The target was the flagellar basal body rod protein FlgB.

Target sequence: MLESVTSSALISALDGLALRQRSIAENIANVNTPDYHAKRVRFEDELRAAVESGSGTVSPTVQRSLEPTRLNGNNVNLDTETLSNIDTVLRFQFASQAIGGQAASISKAIGQASA

Starting nanobody sequence: QVQLVESGGGPVEAGGSLRLSCAASGRTSDILAMAWFRQAPGKEREFLSVLRILTGITSIADSVKGRFTMSRDPAKITVYLQMNGLKPEDTAVYYCAATREFTVGSLRSPEEYGDWGQGTQVTVSS

This is the structural model for those sequences.
Amino acid sequence: MLESVTSSALISALDGLALRQRSIAENIANVNTPDYHAKRVRFEDELRAAVESGSGTVSPTVQRSLEPTRLNGNNVNLDTETLSNIDTVLRFQFASQAIGGQAASISKAIGQASA
Amino acid sequence: QVQLVESGGGPVEAGGSLRLSCAASGRTSDILAMAWFRQAPGKEREFLSVLRILTGITSIADSVKGRFTMSRDPAKITVYLQMNGLKPEDTAVYYCAATREFTVGSLRSPEEYGDWGQGTQVTVSS
């Protein structure tokens, strides 16, 4: 079966977005943890390059935030994390819907599913 | 590093069932996908199934669709391969593999996986 680069890219984007959401949840859970630095996940530029070149893999980058810390050494900003979470959820929903549209046609064609 | 240990293999009669397990240990929080492959004597490694850890999305090879099912333990990085309706041609060494990278290409290729278990033998007799 021919697998499209578009479908593979969307599935890989879901992986990256899920990793980002996990990092956001960790940041929020540690908003009051002394010396904690927020985690950031970046992958979109590398994924775009991999899609354009046809390469197979992208190494995710999880890095510590360099934003200024509060007196307790923590640099989690709840407003920033909340906005990032909303953006991440919306992108996840978009990618899921894009994949779902492609998969729905195939599922109906072969849809003799056991339960 | 990541260590993968397969279990659950062994002899089974044709038509029977087995459930293989693969337990991951070490730096398991970095694992993004886990897969099952098999290799019969004299043949190349054959993709069976993959589970993407963070999203739960699975894929299964057409050759075993309807007979094999992949799942995971929700509490830990352990994946299973439920094998039903086993045939003598299913006789092979079954391998668990893991990757810590996103992939744009197909996770059906063994080259996409950096971590491998030692394998567990499944022997199906008639």

All structures and changes in binding were computed from modelled interfaces rather than measured.

## Design 1: position 103

With serine in place of the binder's Thr103 (numbered sequentially along the chain), predicted binding was preserved. Both residues lay against target Thr57 and hydrogen-bonded through their backbone to target Ser12, so threonine's methyl group appeared dispensable. The starting nanobody remained the reference, the best design so far and the basis for the next.

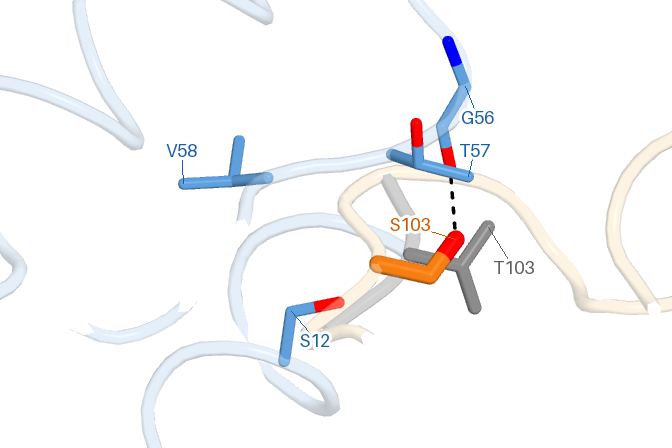
Serine (orange) in place of Thr103 (gray), with target Ser12, Gly56, Thr57 and Val58 in blue. These views use one predicted model apiece and draw its polar contacts as dashes; the discussion ignores those that don't recur across predictions.

## Design 2: position 52

Versus the reference, the design with phenylalanine in place of Arg52 was predicted to be the weaker binder. This CDR2 arginine had packed against target Ile11 and Asp15, forming a salt bridge with the latter. The variant could not be placed reliably, plausibly because a neutral ring left the aspartate without a partner.

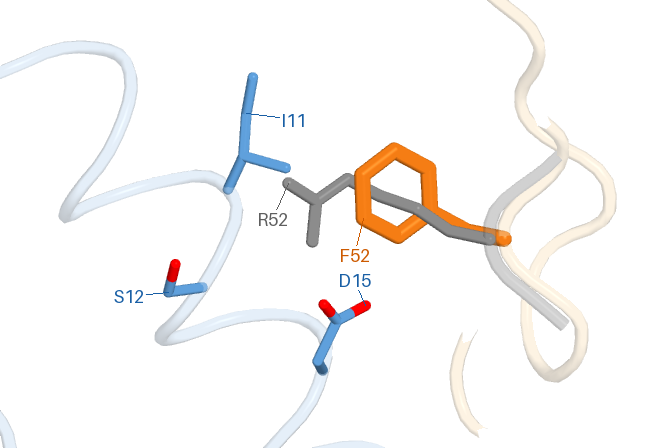
Phenylalanine in place of Arg52, overlaid on the reference pose near target Ile11, Ser12 and Asp15.

## Design 3: positions 55 and 102

Serine in place of Thr55, with tyrosine in place of Phe102, was expected to give a worse binder. Thr55 had touched target Leu14, while Phe102 in CDR3 sat among target Asp15, Gly16, Phe43, Val58 and Pro60. No dependable pose emerged. Burying a hydroxyl in that largely nonpolar pocket may have been costly, as may losing threonine's methyl group.

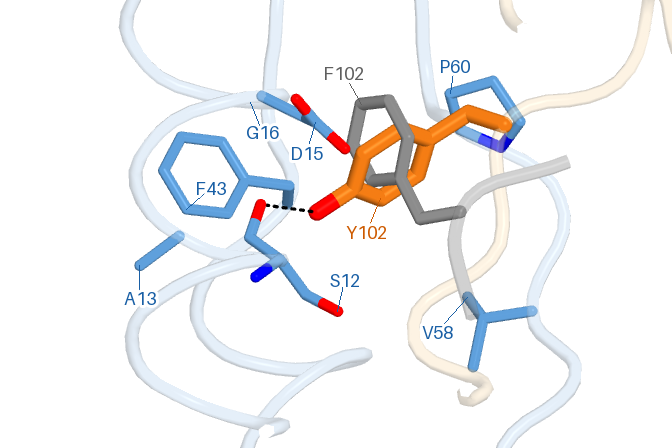
Tyrosine in place of Phe102, with target Asp15, Phe43, Val58 and Pro60.

## Design 4: positions 54 and 104

When valine in place of Leu54 and asparagine in place of Val104 were set against the reference, the predicted advantage went to the reference. Leu54 had covered target Ala18 and Leu19, and Val104 had met target Leu47, Ala50 and Val58. The new pose was uncertain, but either a shorter side chain or a polar amide could have weakened this hydrophobic packing.

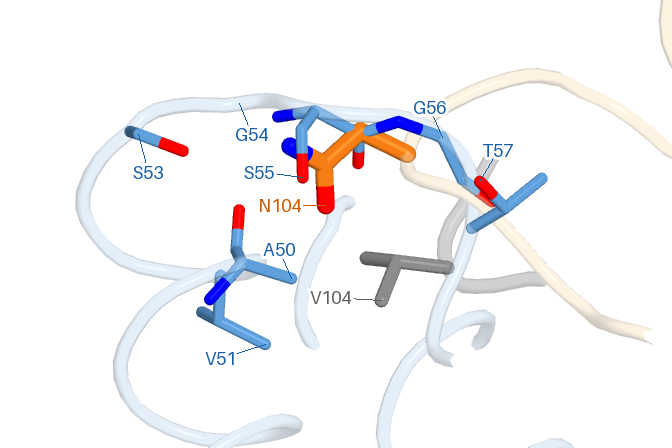
Asparagine in place of Val104, overlaid on the reference pose near target Ala50, Val51 and Gly56.

## Design 5: positions 32, 54, 102 and 103

With valine in place of both Leu32 and Leu54, tryptophan in place of Phe102 and serine in place of Thr103, modelled binding was impaired. Leu32 in CDR1 had made no consistent contact, and Ser103 alone had been neutral. Suspicion therefore fell on the bulky tryptophan or the shortened residue 54, although the variant's contacts were unresolved.

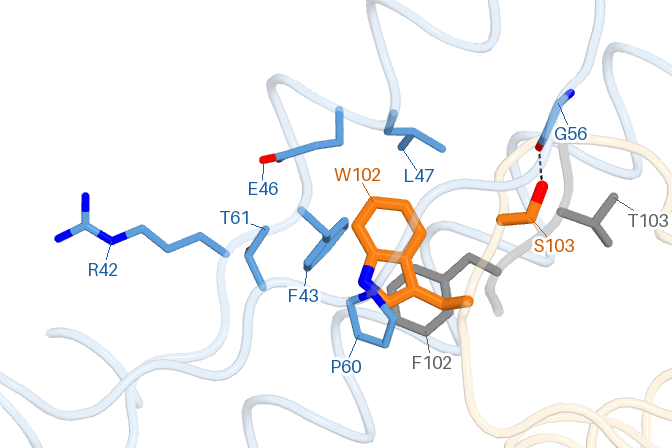
Tryptophan in place of Phe102 and serine in place of Thr103, with target Phe43, Leu47, Gly56 and Pro60.

## Design 6: position 54

Compared with the reference, the design with phenylalanine in place of Leu54 was computed to bind more weakly. Leucine's fit against target Ala18 and Leu19 gave way to an uncertain pose. Since both side chains are hydrophobic, this helical surface seemed sensitive to size and shape.

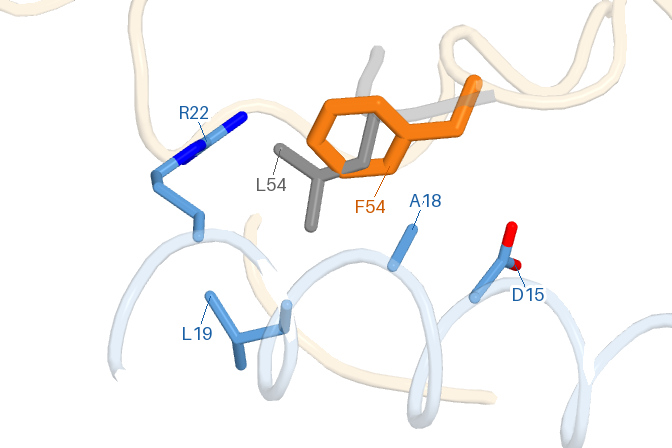
Phenylalanine in place of Leu54, with target Asp15, Ala18, Leu19 and Arg22.

## Design 7: positions 52 and 102

Isoleucine in place of Arg52, with leucine in place of Phe102, was predicted to make a worse binder. The complex could not be modelled with confidence. Isoleucine cannot form the salt bridge to target Asp15, which alone might explain the result, so leucine's own effect remained unknown.

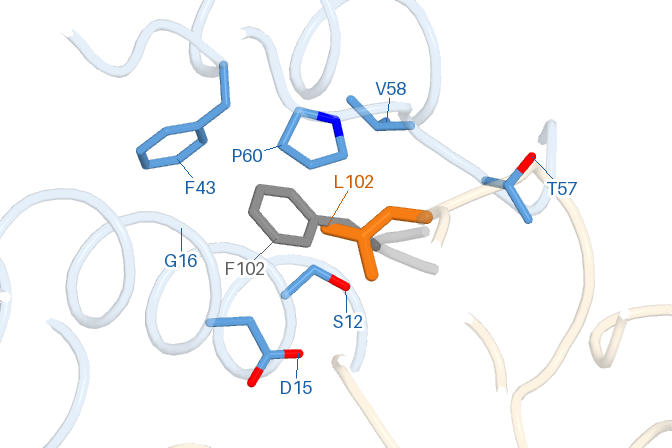
Leucine in place of Phe102, overlaid on the reference pose among target Asp15, Phe43, Val58 and Pro60.

## Design 8: positions 29 and 101

Tyrosine in place of Ser29 and valine in place of Glu101 gave the variant the predicted advantage over the reference. Tyr29 in CDR1 kept the backbone hydrogen bond to target Arg22, added packing against target Leu19 and Arg22, and hydrogen-bonded to target Ser23. Glu101 had only grazed the target loop from Thr57 to Pro60, whereas valine rested on Thr57 and Ser59. Binder Val104 also gained contact with target Gly56.

Closer packing at either changed site could have supplied the gain. This design became the reference.

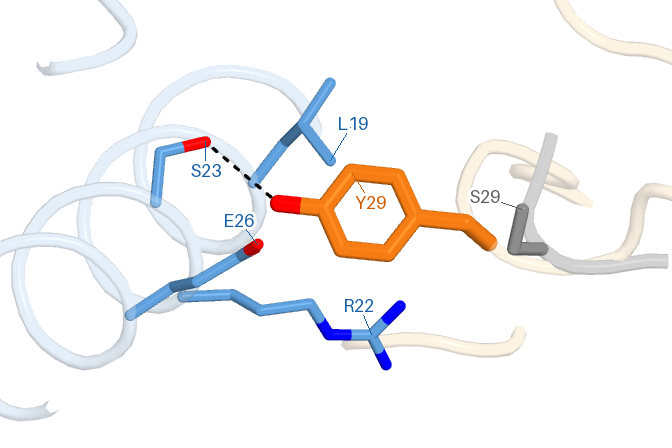
Tyrosine in place of Ser29, with target Leu19, Arg22, Ser23 and Glu26.

## Design 9: position 52

With lysine in place of Arg52, predicted binding was severely impaired. No reliable pose remained, even though the positive charge was retained. The site at target Ile11 and Asp15 probably depended on arginine's longer reach and its flat guanidinium group, which can engage both oxygens of a carboxylate.

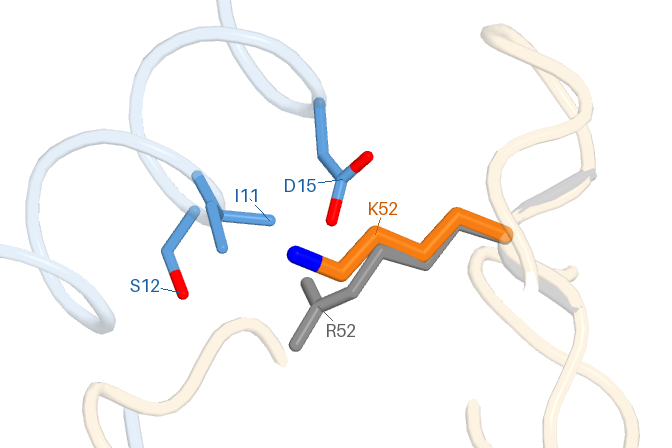
Lysine in place of Arg52, overlaid on the reference pose near target Ile11, Ser12 and Asp15.

## Design 10: positions 102 and 103

Versus the reference, the design with tyrosine in place of Phe102 and asparagine in place of Thr103 was expected to be much the weaker binder. Phe102 had shared a backbone hydrogen bond with target Val58, and Thr103 had hydrogen-bonded to target Ser12 and Gly56. The variant's placement was unclear. Either change could have unsettled this stretch of CDR3.

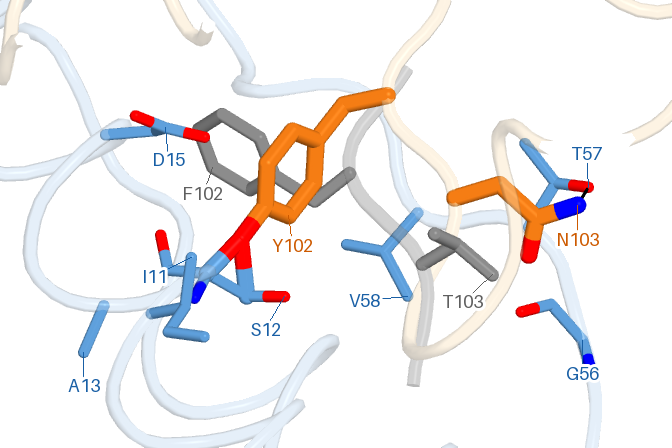
Tyrosine in place of Phe102 and asparagine in place of Thr103, with target Ser12, Asp15, Gly56 and Val58.

## Design 11: position 102

Methionine in place of Phe102 was predicted to make a far better binder. It kept the backbone hydrogen bond to target Val58 and the packing against target Gly16, Phe43 and Pro60, while its other packing shifted from target Asp15 and Val58 to Ser12 and Leu47. Binder Asp30 and Leu32 also gained contacts with target Leu19 and Asp15, respectively.

A flexible, unbranched side chain may have fitted the pocket better than a rigid ring. The change was carried forward into the reference.

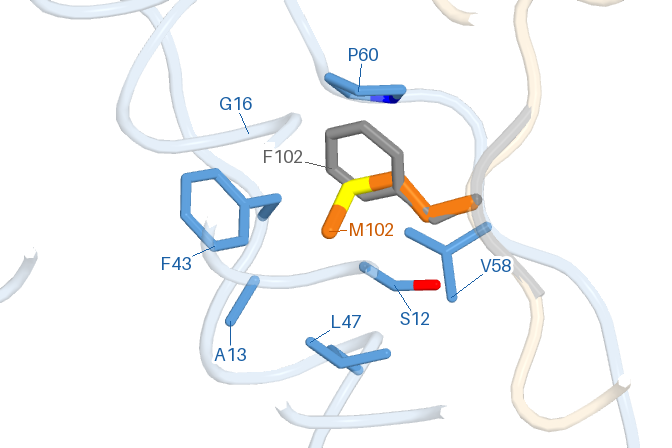
Methionine in place of Phe102, with target Ser12, Gly16, Phe43, Leu47 and Pro60.

## Design 12: positions 100, 103, 104 and 106

This design combined tyrosine in place of Arg100, serine in place of Thr103, isoleucine in place of Val104 and glycine in place of Ser106. Against the reference, the computed advantage lay with the variant.

Ile104 kept valine's contacts with target Ala50, Val51 and Ser55 and its backbone bond to Gly56, gaining Gly54 but losing Val5 and a hydrogen bond to Ser8. Ser103 retained the bond to target Ser12 but not the one to Gly56. Binder positions 100 and 106 remained peripheral. Elsewhere, binder Tyr29 gained a hydrogen bond to target Arg22, which binder Leu54 now also touched. Binder Met102 exchanged target Gly16 for Asp15, and the contacts just acquired by binder Asp30 and Leu32 disappeared.

No single change could be credited, and all four entered the reference.

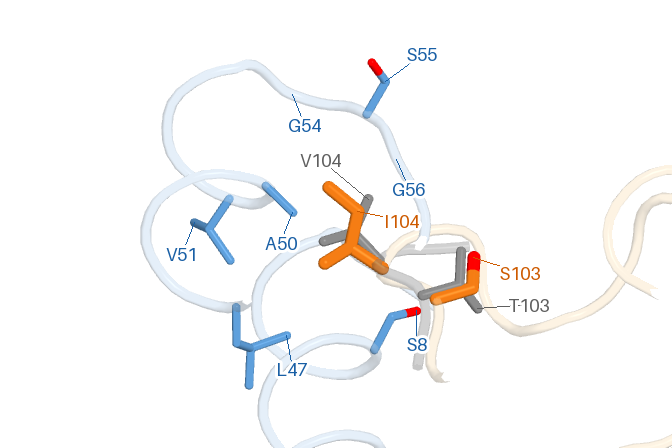
Isoleucine in place of Val104 and serine in place of Thr103, with target Ala50, Val51, Gly54, Ser55 and Gly56.

## Design 13: position 32

With phenylalanine in place of Leu32, modelled binding was greatly impaired. In the reference, leucine now lay against target Pro60, whereas the ring met target Asp15 and Leu19. Its bulk may have disturbed a surface already engaged by binder Arg52, Leu54 and Met102, but the contacts alone did not explain so large a loss.

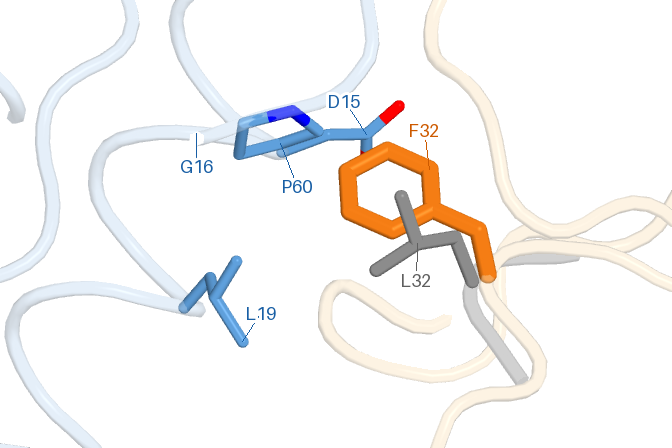
Phenylalanine in place of Leu32, with target Asp15, Gly16, Leu19 and Pro60.

## Design 14: position 101

Relative to the reference, the design with threonine in place of Val101 was predicted to be the weaker binder. Valine had packed against target Thr57, while threonine only brushed target Thr57, Val58 and Ser59. The two are similar in shape, which suggested that the site preferred a methyl group to a hydroxyl.

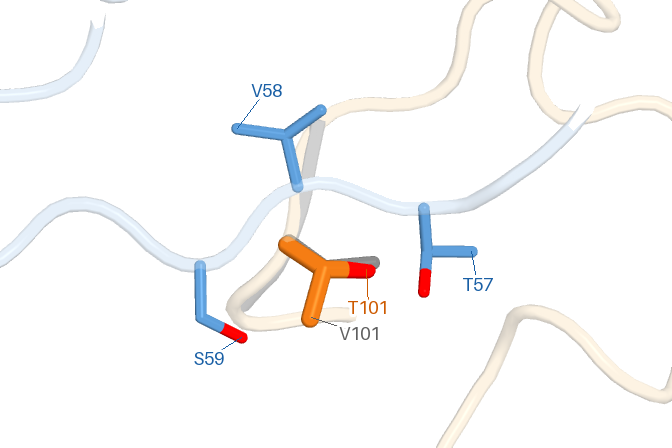
Threonine in place of Val101, with target Thr57, Val58 and Ser59.

## Design 15: position 102

Tyrosine in place of Met102 was computed to give a far worse binder. It still touched target Phe43, Val58 and Pro60 and kept the backbone bond to Val58, but lost methionine's packing against target Ser12 and Asp15. The rigid, polar-tipped ring seemed unable to fit both sides of the pocket at once.

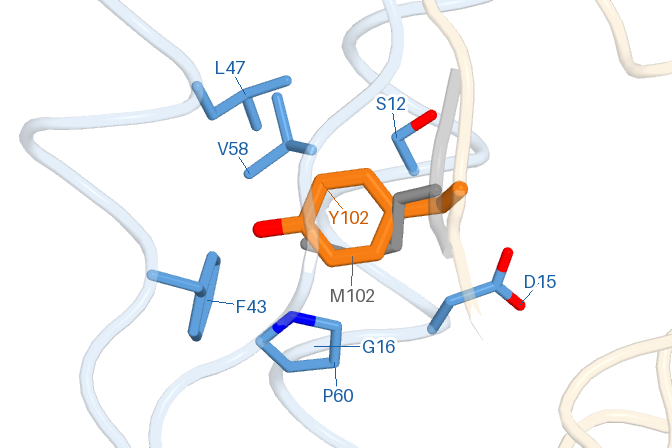
Tyrosine in place of Met102, with target Ser12, Asp15, Phe43, Val58 and Pro60.

## Design 16: position 101

Alanine in place of Val101 left the predicted advantage with the reference. Position 101 lost its packing against target Thr57 and only skimmed target Val58 and Ser59. Binder Ser103 picked up contact with Thr57, apparently without compensating. Together with the threonine result, this implied that the site needed both valine's size and its nonpolar character.

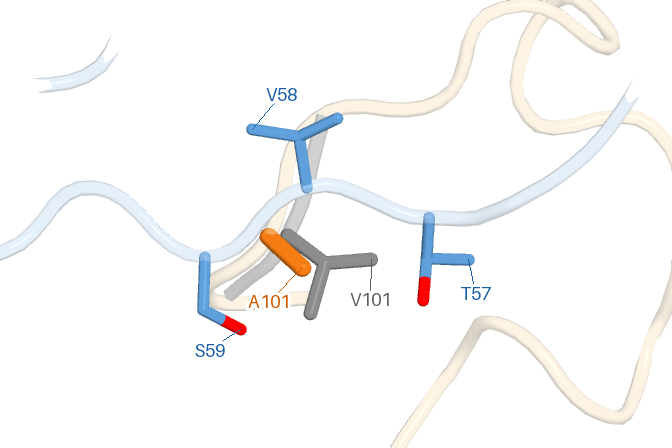
Alanine in place of Val101, with target Thr57, Val58 and Ser59.

## Design 17: positions 52, 104, 108 and 112

With tyrosine in place of Arg52, valine in place of Ile104, glutamine in place of Arg108 and aspartate in place of Glu112, predicted binding was sharply impaired. Arg52 and Arg108 had formed salt bridges with target Asp15 and Glu3, respectively. Ile104 had covered target Ala50 and Val51, and Glu112 had touched target Thr57. No trustworthy pose was found. Removing the salt bridges was a likely cause, although the shortened side chains may have contributed.

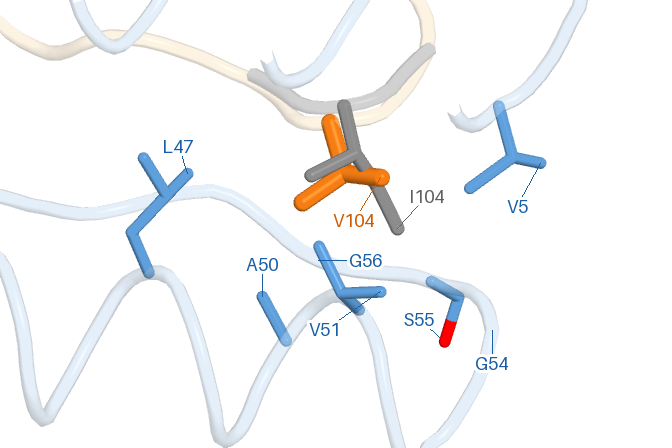
Valine in place of Ile104, overlaid on the reference pose near target Ala50, Val51, Gly54 and Ser55.

## Design 18: positions 30 and 104

Versus the reference, the design with threonine in place of Asp30 and phenylalanine in place of Ile104 was expected to bind more weakly. Asp30 had grazed target Arg22, and threonine made no lasting contact. Phe104 kept the backbone bond to target Gly56 but left the patch around Ala50 and Val51 for target Ala9, Leu47, Gly56 and Val58. Binder Met102 gained target Gly16 but lost packing against Asp15 and Val58. The ring may have crowded the methionine, though neither change was tested alone.

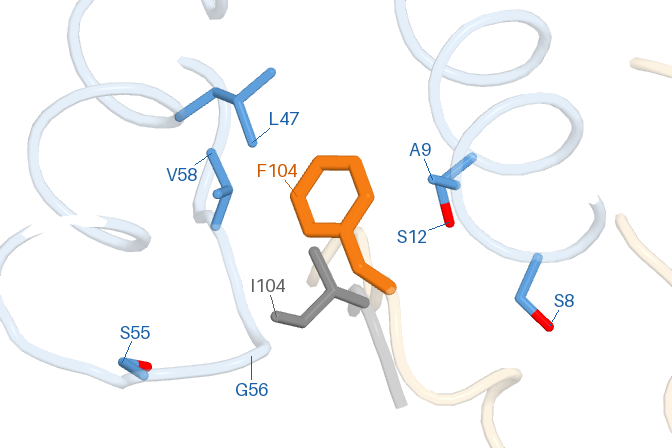
Phenylalanine in place of Ile104, with target Ala9, Leu47, Gly56 and Val58.

## Final design and target preferences

Design 12 was the best overall, with a confidently modelled interface and far better predicted binding than the starting nanobody. It carried the new residues Tyr29, Tyr100, Val101, Met102, Ser103, Ile104 and Gly106.

Final sequence: QVQLVESGGGPVEAGGSLRLSCAASGRTYDILAMAWFRQAPGKEREFLSVLRILTGITSIADSVKGRFTMSRDPAKITVYLQMNGLKPEDTAVYYCAATYVMSIGGLRSPEEYGDWGQGTQVTVSS

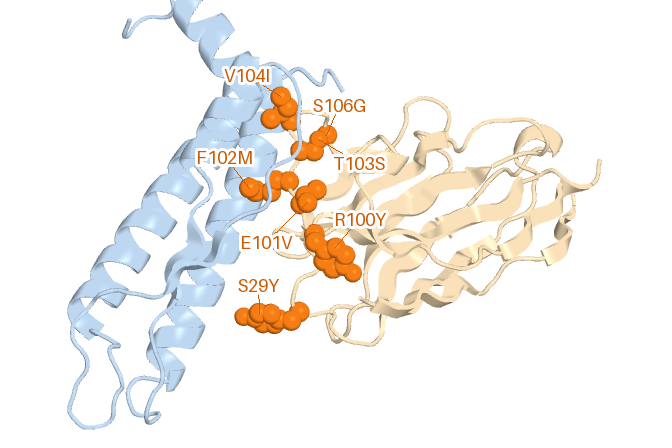
The final complex, with the target in pale blue, the binder in pale orange and side chains that differ from the start as orange spheres.

Along the target helix from Ile11 to Glu26, the predictions favored arginine at binder position 52 to pair with target Asp15, and leucine at 54 against target Ala18 and Leu19. Binder Tyr29 ultimately hydrogen-bonded to target Arg22 and Glu26, although its benefit was never isolated.

In CDR3, they favored nonpolar valine at 101 against target Thr57 and flexible methionine at 102 in the pocket around target Phe43. Serine or threonine served at 103. Combined changes gave more tentative support for a branched aliphatic residue at 104, against target Ala50 and Val51, and for arginine at 108, opposite target Glu3. Backbone hydrogen bonds from binder positions 102, 103 and 104 to target Val58, Ser12 and Gly56 anchored the modelled loop.

The predictions disfavored replacing binder Arg52, even with lysine, as well as a smaller or more polar residue at 101, tyrosine at 102, and phenylalanine at 32, 54 and possibly 104. At the center of this interface, they favored closely fitting aliphatic or flexible nonpolar side chains over aromatic bulk.